# Minibinder edits against a Rhodococcus DUF4352 protein

The target is a DUF4352 domain-containing protein from an unclassified Rhodococcus.

Target sequence: MDQTPPPSPEIPEVAMGETVTITQEQYGPTQGVTGTGTVTVSDYGAITPAQAEAYVLSLHGNEYTAWVEIENLTGEFVYNSLYFELHTPEGDIVTASSLAPDPDLGSGNIRTGDRRRGTIMFEVPQGMTPDEMVLIDTDGSTAMAVWTLSQQ

Starting binder: SVESVTITLPTLEELKENPEAVIEMEDDDGDTRYIPVMKNAEKQLKIIKNILKDLEPDEQIIEYDGEEIELTEDEAFDELREILKAYEELLSQ

The two are predicted to dock like this:
């Protein structure tokens, strides 16, 4: 009996603060062409007092934020804060909120040579302990990169 | 911000024939976003709404199956949600 699972396709897995290169397939008139950009995620943690002061909506006490920087090297790079997810070892998933403290990442397309940066926010249910942040492809399901969260 | 956004949705027949069919979101500044249909309808709706929140258009219109539906904040988003749920059902087979 062969109990060794086949190896999974490899995607970059890096520490918080490290940069990954993402190849993103284009859709529409440029379908079949790949675009390439870099993504850096840093500073994952509970919302800070400064961020809370800048955030005008009510907080629930379970907010976590991270800083995202994206540079597009070729083609167009499509981004949306909702493509970021937190994963737990148990298989739970928390998708980023559509709202975040300013300056928020938001959504858009980044032209070649341009950059976008901003905050993403998660509302993590009590009792969940995420250990990874995953960037999902525009298809809504394919993992493109993983940032391991700090362990303490 | 933009004056208008038109969201063009594939029919179920188009999606069945081409699983890579896209939702087109065209604004009047000349930008078009091409978003593949995803299995998770509620996530898809949130992604579309996040884009609309950022563009802040005065008018937002759905084109689906030869008809135009002007999005209001209530009834038309429910209709959009039902179309996306139909995609989810199709893609989950």
């Amino acid at each position: 009996m062969d109990q060794t699972p086949p190896p999974s396709p490899e995607i970059p897995e890096v520490a918080m603060g490290e940069t990954v290169t993402i190849t993103q397939e284009q859709y529409g008139p440029t379908q079949g062409v790949t675009g390439t950009g870099t993504v850096t995620v840093s500073d994952y943690g509970a919302i800070t007092p400064a961020q809370a002061e800048a955030y005008v909506l009510s907080l629930h006490g379970n907010e976590y934020t991270a800083w995202v920087e994206i540079e597009n090297l070729t083609g167009e790079f499509v981004y949306n804060s909702l493509y970021f997810e937190l994963h737990t070892p148990e298989g739970d998933i928390v998708t980023a909120s559509s709202l975040a403290p300013d300056p928020d990442l938001g959504s858009g397309n980044i032209r070649t040579g341009d950059r976008r940066r901003g905050t993403i926010m998660f509302e993590v249910p009590q009792g969940m302990t995420p250990d990874e942040m995953v960037l999902i492809d525009t298809d809504g399901s394919t993992a493109m990169a993983v940032w391991t969260l700090s362990q303490q | 911000s933009v004056e208008s956004v038109t969201i063009t949705l594939p029919t179920l027949e188009e999606l069945k024939e081409n699983p890579e069919a896209v939702i087109e979101m065209e604004d009047d500044d000349g930008d078009t976003r091409y978003i593949p249909v995803m299995k998770n309808a509620e996530k898809q709706l949130k992604i579309i709404k996040n884009i609309l929140k950022d563009l802040e258009p005065d008018e937002q219109i759905i084109e689906y199956d030869g008809e135009e539906i002007e999005l209001t904040e209530d009834e038309a988003f429910d209709e959009l949600r039902e179309i996306l749920k139909a995609y989810e059902e199709l893609l989950s087979q």

All structures and all effects of edits described here are computed predictions, not measurements.

## D54H

Taken alone, the D54H variant is predicted to bind the target far less tightly than the running best, here the starting design. Asp54, on the binder's second helix, hydrogen bonds to both the side chain and the backbone of target Ser107, despite lying near the like-charged target Asp104. With histidine, no reliable complex emerges. The bulkier ring probably cannot reproduce the carboxylate's bonding geometry.

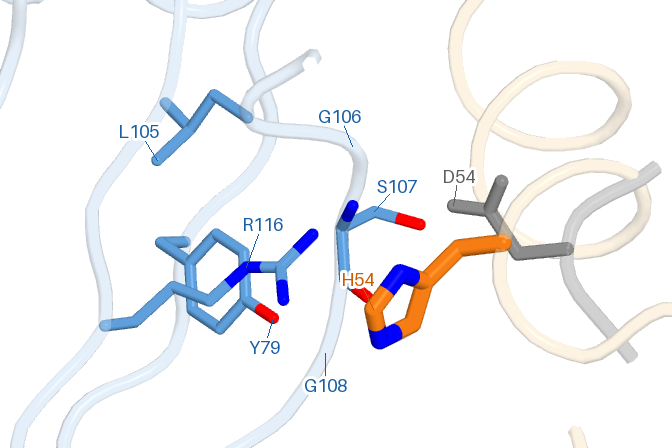
D54H, with the old side chain in gray, the new one in orange and target residues, including Tyr79, Ser107 and Arg116, in blue. Throughout, dashed lines are the polar contacts of just the one model drawn; the text goes by what most predictions agree on, which may be fewer bonds.

## E20K

In terms of predicted binding, E20K makes the binder superior to the running best. Glu20 sits in a binder loop and hydrogen bonds to target Gln31. Lysine instead lies against target Glu25, Tyr27 and Gln31 and forms a salt bridge with Glu25. Its positive tip and long aliphatic stem appear to suit this acidic, aromatic loop, outweighing a lost contact between binder Lys46 and target Leu82. E20K is carried forward.

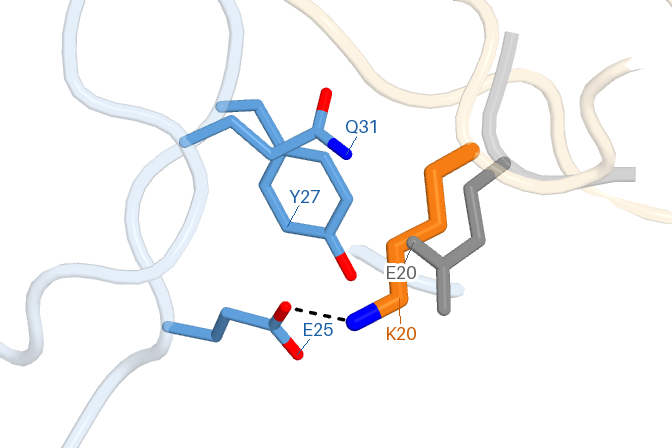
E20K beside target Glu25, Tyr27 and Gln31.

## M38S

M38S is expected to leave the binder binding much less tightly. Met38, in a binder loop, rests against target Asp139 and Gly140. Serine trades that packing for a hydrogen bond to the Asp139 backbone. Binder Ile47 also loses its packing on target Asn80, and binder Lys53 its salt bridge to target Asp104. A small polar group seems a poor substitute for the surface that methionine covers.

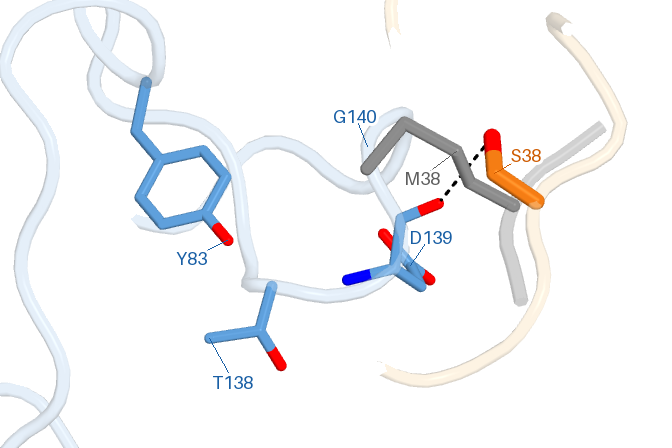
M38S with target Tyr83, Thr138, Asp139 and Gly140.

## I47L

By prediction, the I47L variant may well bind less tightly than the running best. Ile47, on the binder's second helix, sits against target Asn80, Leu82 and Tyr83. Leucine touches the same residues, but the backbone hydrogen bond to Asn80 disappears. So do binder Asn50's packing on Asn80 and binder Lys53's salt bridge to target Asp104. Moving the side chain's branch point may shift how the helix seats.

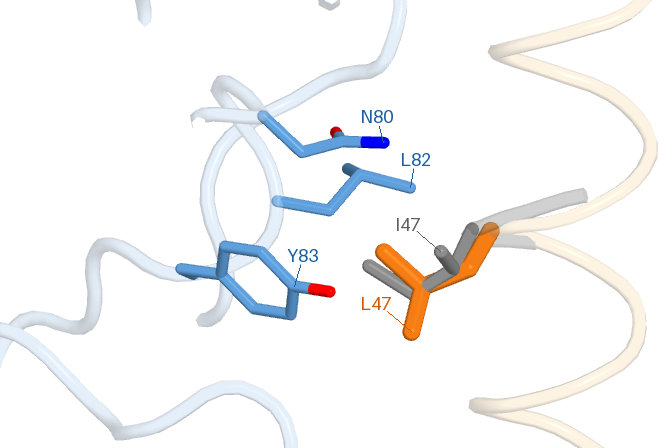
I47L facing target Asn80, Leu82 and Tyr83.

## D54A

For modelled binding, D54A makes the binder far inferior to the running best. In that design, binder Asp54 touches target Gly106 as well as bonding to Ser107, whereas alanine keeps no lasting contact. Binder Arg33 also loses its hydrogen bond to Ser107, and binder Lys20 its packing on target Gln31. Any relief from removing a negative charge near target Asp104 apparently falls well short of these losses.

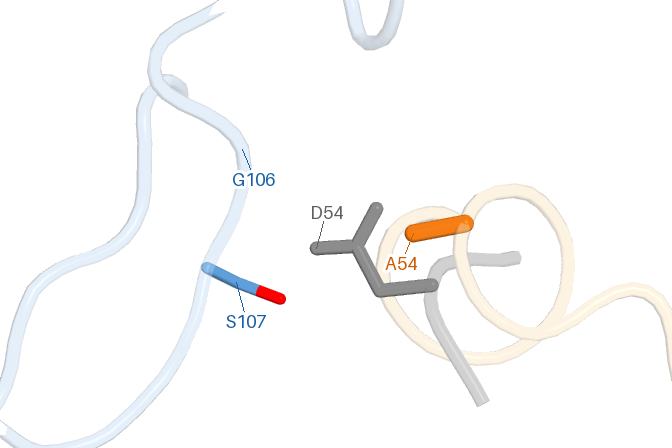
D54A near target Gly106 and Ser107.

## D54N

D54N probably leaves the binder binding far less tightly, going by the prediction. Asparagine keeps the hydrogen bond to the target Ser107 side chain but loses the one to its backbone, along with the Gly106 contact. Binder Arg33 again lets go of Ser107, and binder Lys20 of target Gln31. Binder Asn50 swaps packing on target Asn80 for a bond to the Ser98 backbone. Since even this close mimic falls short, as histidine and alanine do, the site likely needs the carboxylate, whose oxygens can both accept hydrogen bonds.

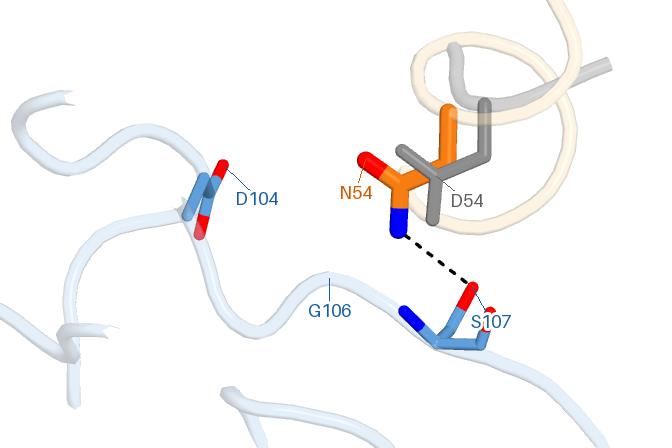
D54N with target Asp104, Gly106 and Ser107.

## Y34Q

On its own, the Y34Q variant is predicted to bind much less tightly than the running best. Tyr34, on the binder's third strand, lies against target Tyr27, Gly28 and Pro29. With glutamine the binder docks differently, and the residue instead makes a backbone hydrogen bond to target Asn80. A broad aromatic ring is a natural partner for proline and glycine, and it plausibly helps fix the binder's orientation.

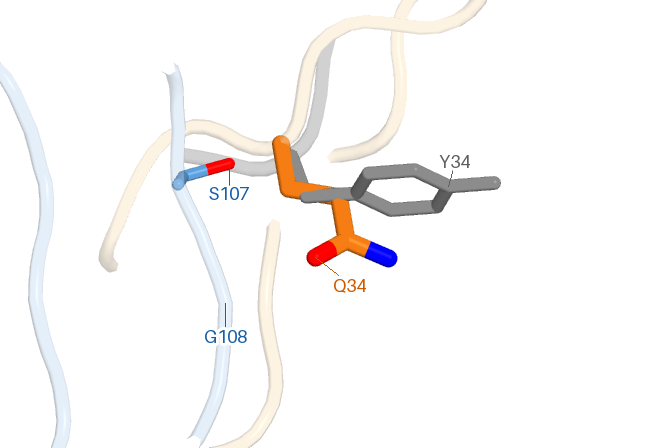
Y34Q with target Ser107 and Gly108, the old binder laid onto the new pose.

## K43I

In computed binding, K43I makes the binder far inferior to the running best. Lys43, on the binder's second helix, forms a salt bridge with target Glu85, while isoleucine only grazes target Leu82 and Thr95. Binder Lys46 regains its contact with Leu82, and binder Asp54 is no longer close to target Asp104, but neither change makes up the difference. The position seems to need lysine's reach and charge.

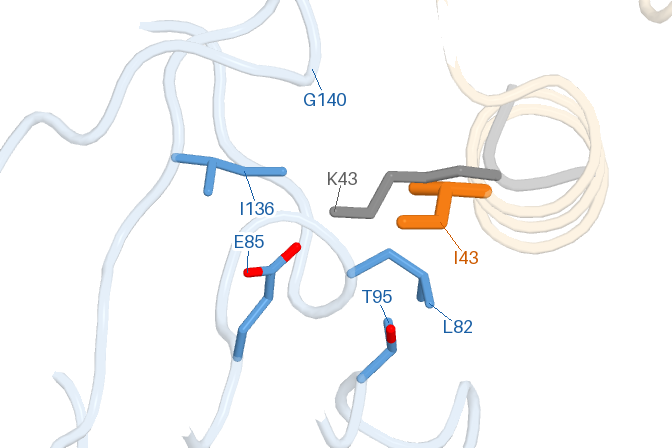
K43I among target Leu82, Glu85, Thr95, Ile136 and Gly140.

## I47M

I47M is expected to leave the binder holding the target much less tightly. Binder Ile47 fits against target Asn80, Leu82 and Tyr83, but methionine yields no dependable docking to compare with it. Taken with leucine, this suggests that hydrophobicity alone is insufficient and that isoleucine's compact, beta-branched shape matters.

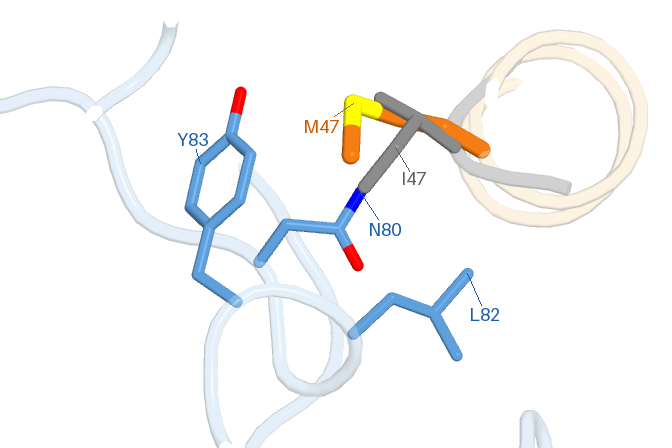
I47M beside target Asn80, Leu82 and Tyr83.

## I51Q

Taken alone, the I51Q variant is predicted to bind more tightly than the running best. Ile51, on the binder's second helix, only brushes target Asn80 and Ser107, whereas glutamine settles against Ser107. A longer, polar side chain may suit this polar patch better.

The rest of the interface adjusts too. Binder Asn18 gains a hydrogen bond to target Gln31, the binder Lys20 backbone bonds to that of target Gly28, and binder Arg33 switches from the Ser107 side chain to its backbone. Binder Tyr34 leaves Gly28, and binder Lys53 loses its salt bridge to target Asp104. Some of the benefit may therefore be indirect. I51Q is carried forward with E20K.

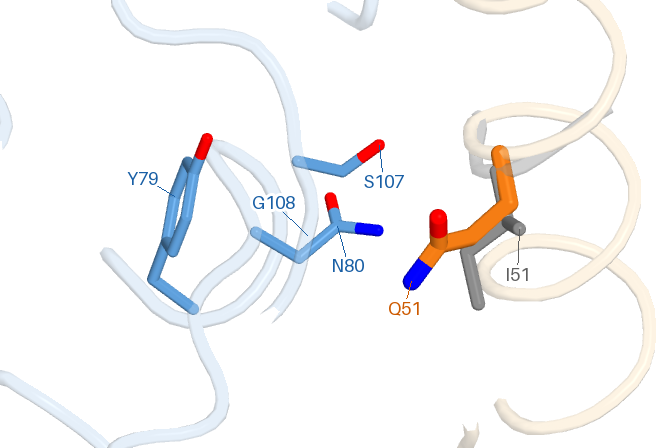
I51Q with target Tyr79, Asn80, Ser107 and Gly108.

## M25Q

In terms of predicted binding, M25Q makes the binder far inferior to the running best. Met25, on the binder's second strand, has no persistent contact with the target, yet glutamine leaves the complex without a trustworthy arrangement. The contacts do not explain this. Methionine may support the binder's own fold.

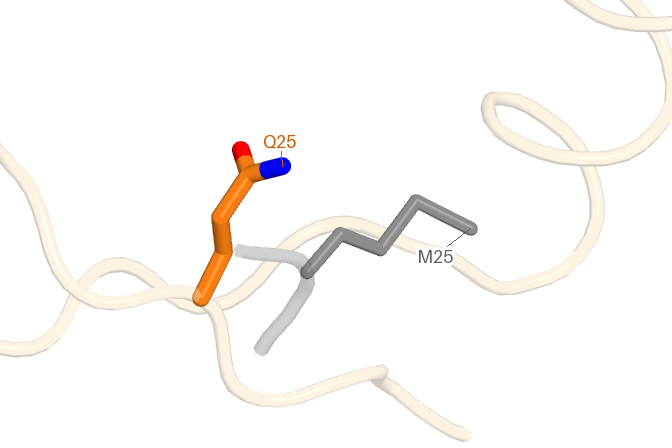
M25Q, with no target residue close enough to be drawn.

## E59K

As modelled, E59K leaves the binder binding about as tightly as before. Position 59 is on the binder's fourth strand, and neither glutamate nor lysine engages the target steadily, which probably explains why the charge reversal matters so little. The running best keeps Glu59.

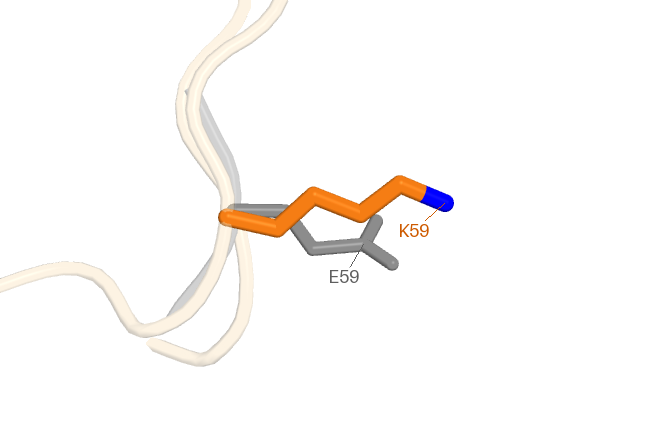
E59K, with no target residue near enough to show.

## N18L

The N18L variant is predicted to bind far less tightly than the running best. Asn18, in a binder loop, hydrogen bonds to target Gln31. Leucine's side chain cannot make that bond, it finds no other lasting contact, and the binder adopts a different pose. The amide may help hold this edge of the interface, or help shape the binder loop itself.

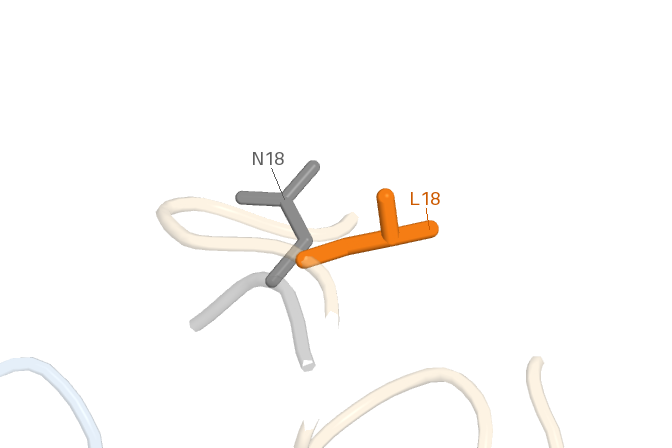
N18L, with the old binder laid onto the new pose and no target residue close enough to be drawn.

## P36L

For expected binding, P36L makes the binder much inferior to the running best. Pro36, on the binder's third strand, nestles against target Tyr27, Val78 and Thr138. With leucine, no convincing bound structure forms. The larger side chain may not fit this space, and it also gives up proline's restraint on the backbone.

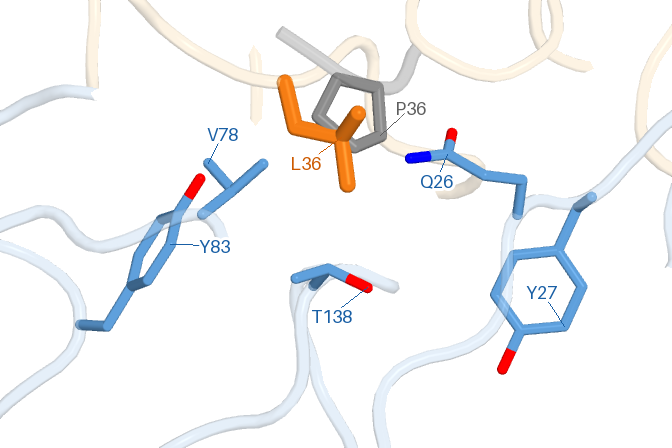
P36L among target Gln26, Tyr27, Val78, Tyr83 and Thr138.

## V22F

V22F is predicted to leave the binder binding far less tightly. Val22, on the binder's second strand, lies against target Tyr27 and Gly28, and the phenylalanine variant has no well-defined placement on the target. Contact with a glycine implies a close approach to the target backbone, which likely leaves too little room for a phenyl ring.

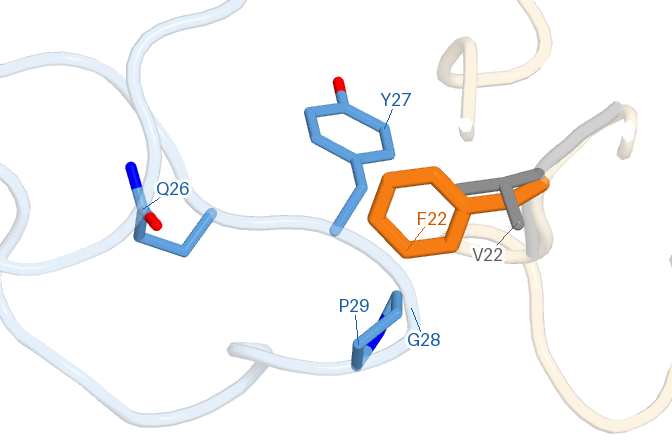
V22F with target Gln26, Tyr27, Gly28 and Pro29, the variant laid onto the earlier design's pose.

## I47Y

Taken alone, the I47Y variant is expected to bind much less tightly than the running best. Binder Ile47 still contacts target Asn80, Leu82 and Tyr83 in that design, and tyrosine, like methionine, gives no reliable complex. All the replacements tried here are consistent with a snug site that tolerates neither a different branching pattern nor added length or bulk.

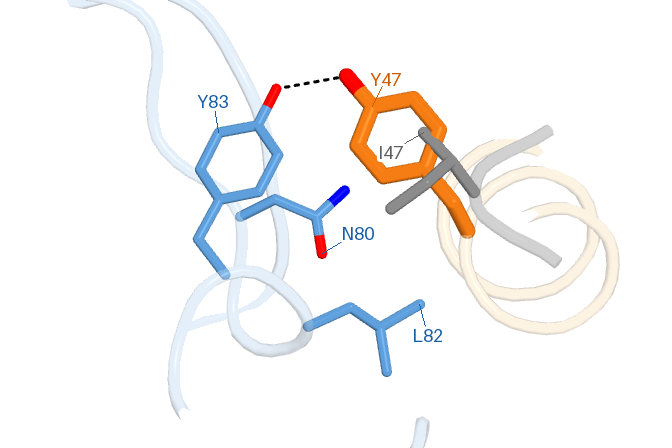
I47Y facing target Asn80, Leu82 and Tyr83.

## Final design

The best design overall is E20K+I51Q. It is predicted to bind far better than the starting design, and its interface is modelled with confidence.

Final binder: SVESVTITLPTLEELKENPKAVIEMEDDDGDTRYIPVMKNAEKQLKIIKNQLKDLEPDEQIIEYDGEEIELTEDEAFDELREILKAYEELLSQ

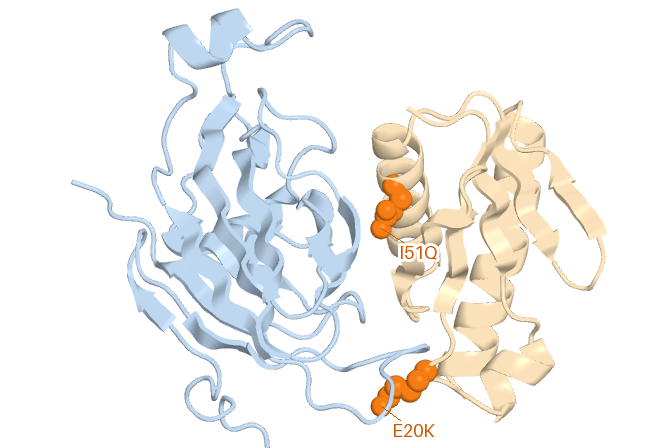
The whole final complex, with the target in pale blue, the binder in pale orange and the side chains that differ from the start as orange spheres.

## What the target wants from a binder

Along the target loop from Glu25 to Gln31, the predictions favor a long, positive side chain at binder position 20 to pair with Glu25, and an amide at 18 to bond with Gln31. Compact residues, binder Val22 and Pro36, suit the surface around target Tyr27. Position 34 appears to need an aromatic ring: in the final design, binder Tyr34 contacts target Pro29, Glu76, Val78 and Asn109 and hydrogen bonds to Thr30, Glu76 and, through backbone, Asn109. Binder Met38 supplies nonpolar cover for target Asp139 and Gly140.

On the binder's second helix, the predictions favor lysine at 43 for target Glu85 and isoleucine at 47 for target Asn80, Leu82 and Tyr83. Target Ser107 is best met by glutamine at 51 and aspartate at 54, with binder Arg33 bonding to its backbone. Binder Asn50 bonds to target Asn80 and Ser81, and binder Lys53 touches target Leu99, though neither position is tested by an edit.

The predictions argue against adding bulk at binder positions 22, 36 and 47, shrinking Met38, and swapping Asn18 or Lys43 for a hydrophobic residue. They also favor keeping Asp54 despite the nearby target Asp104. A lack of target contact does not make a position free to change, since the binder tolerates lysine at 59 but not glutamine at 25.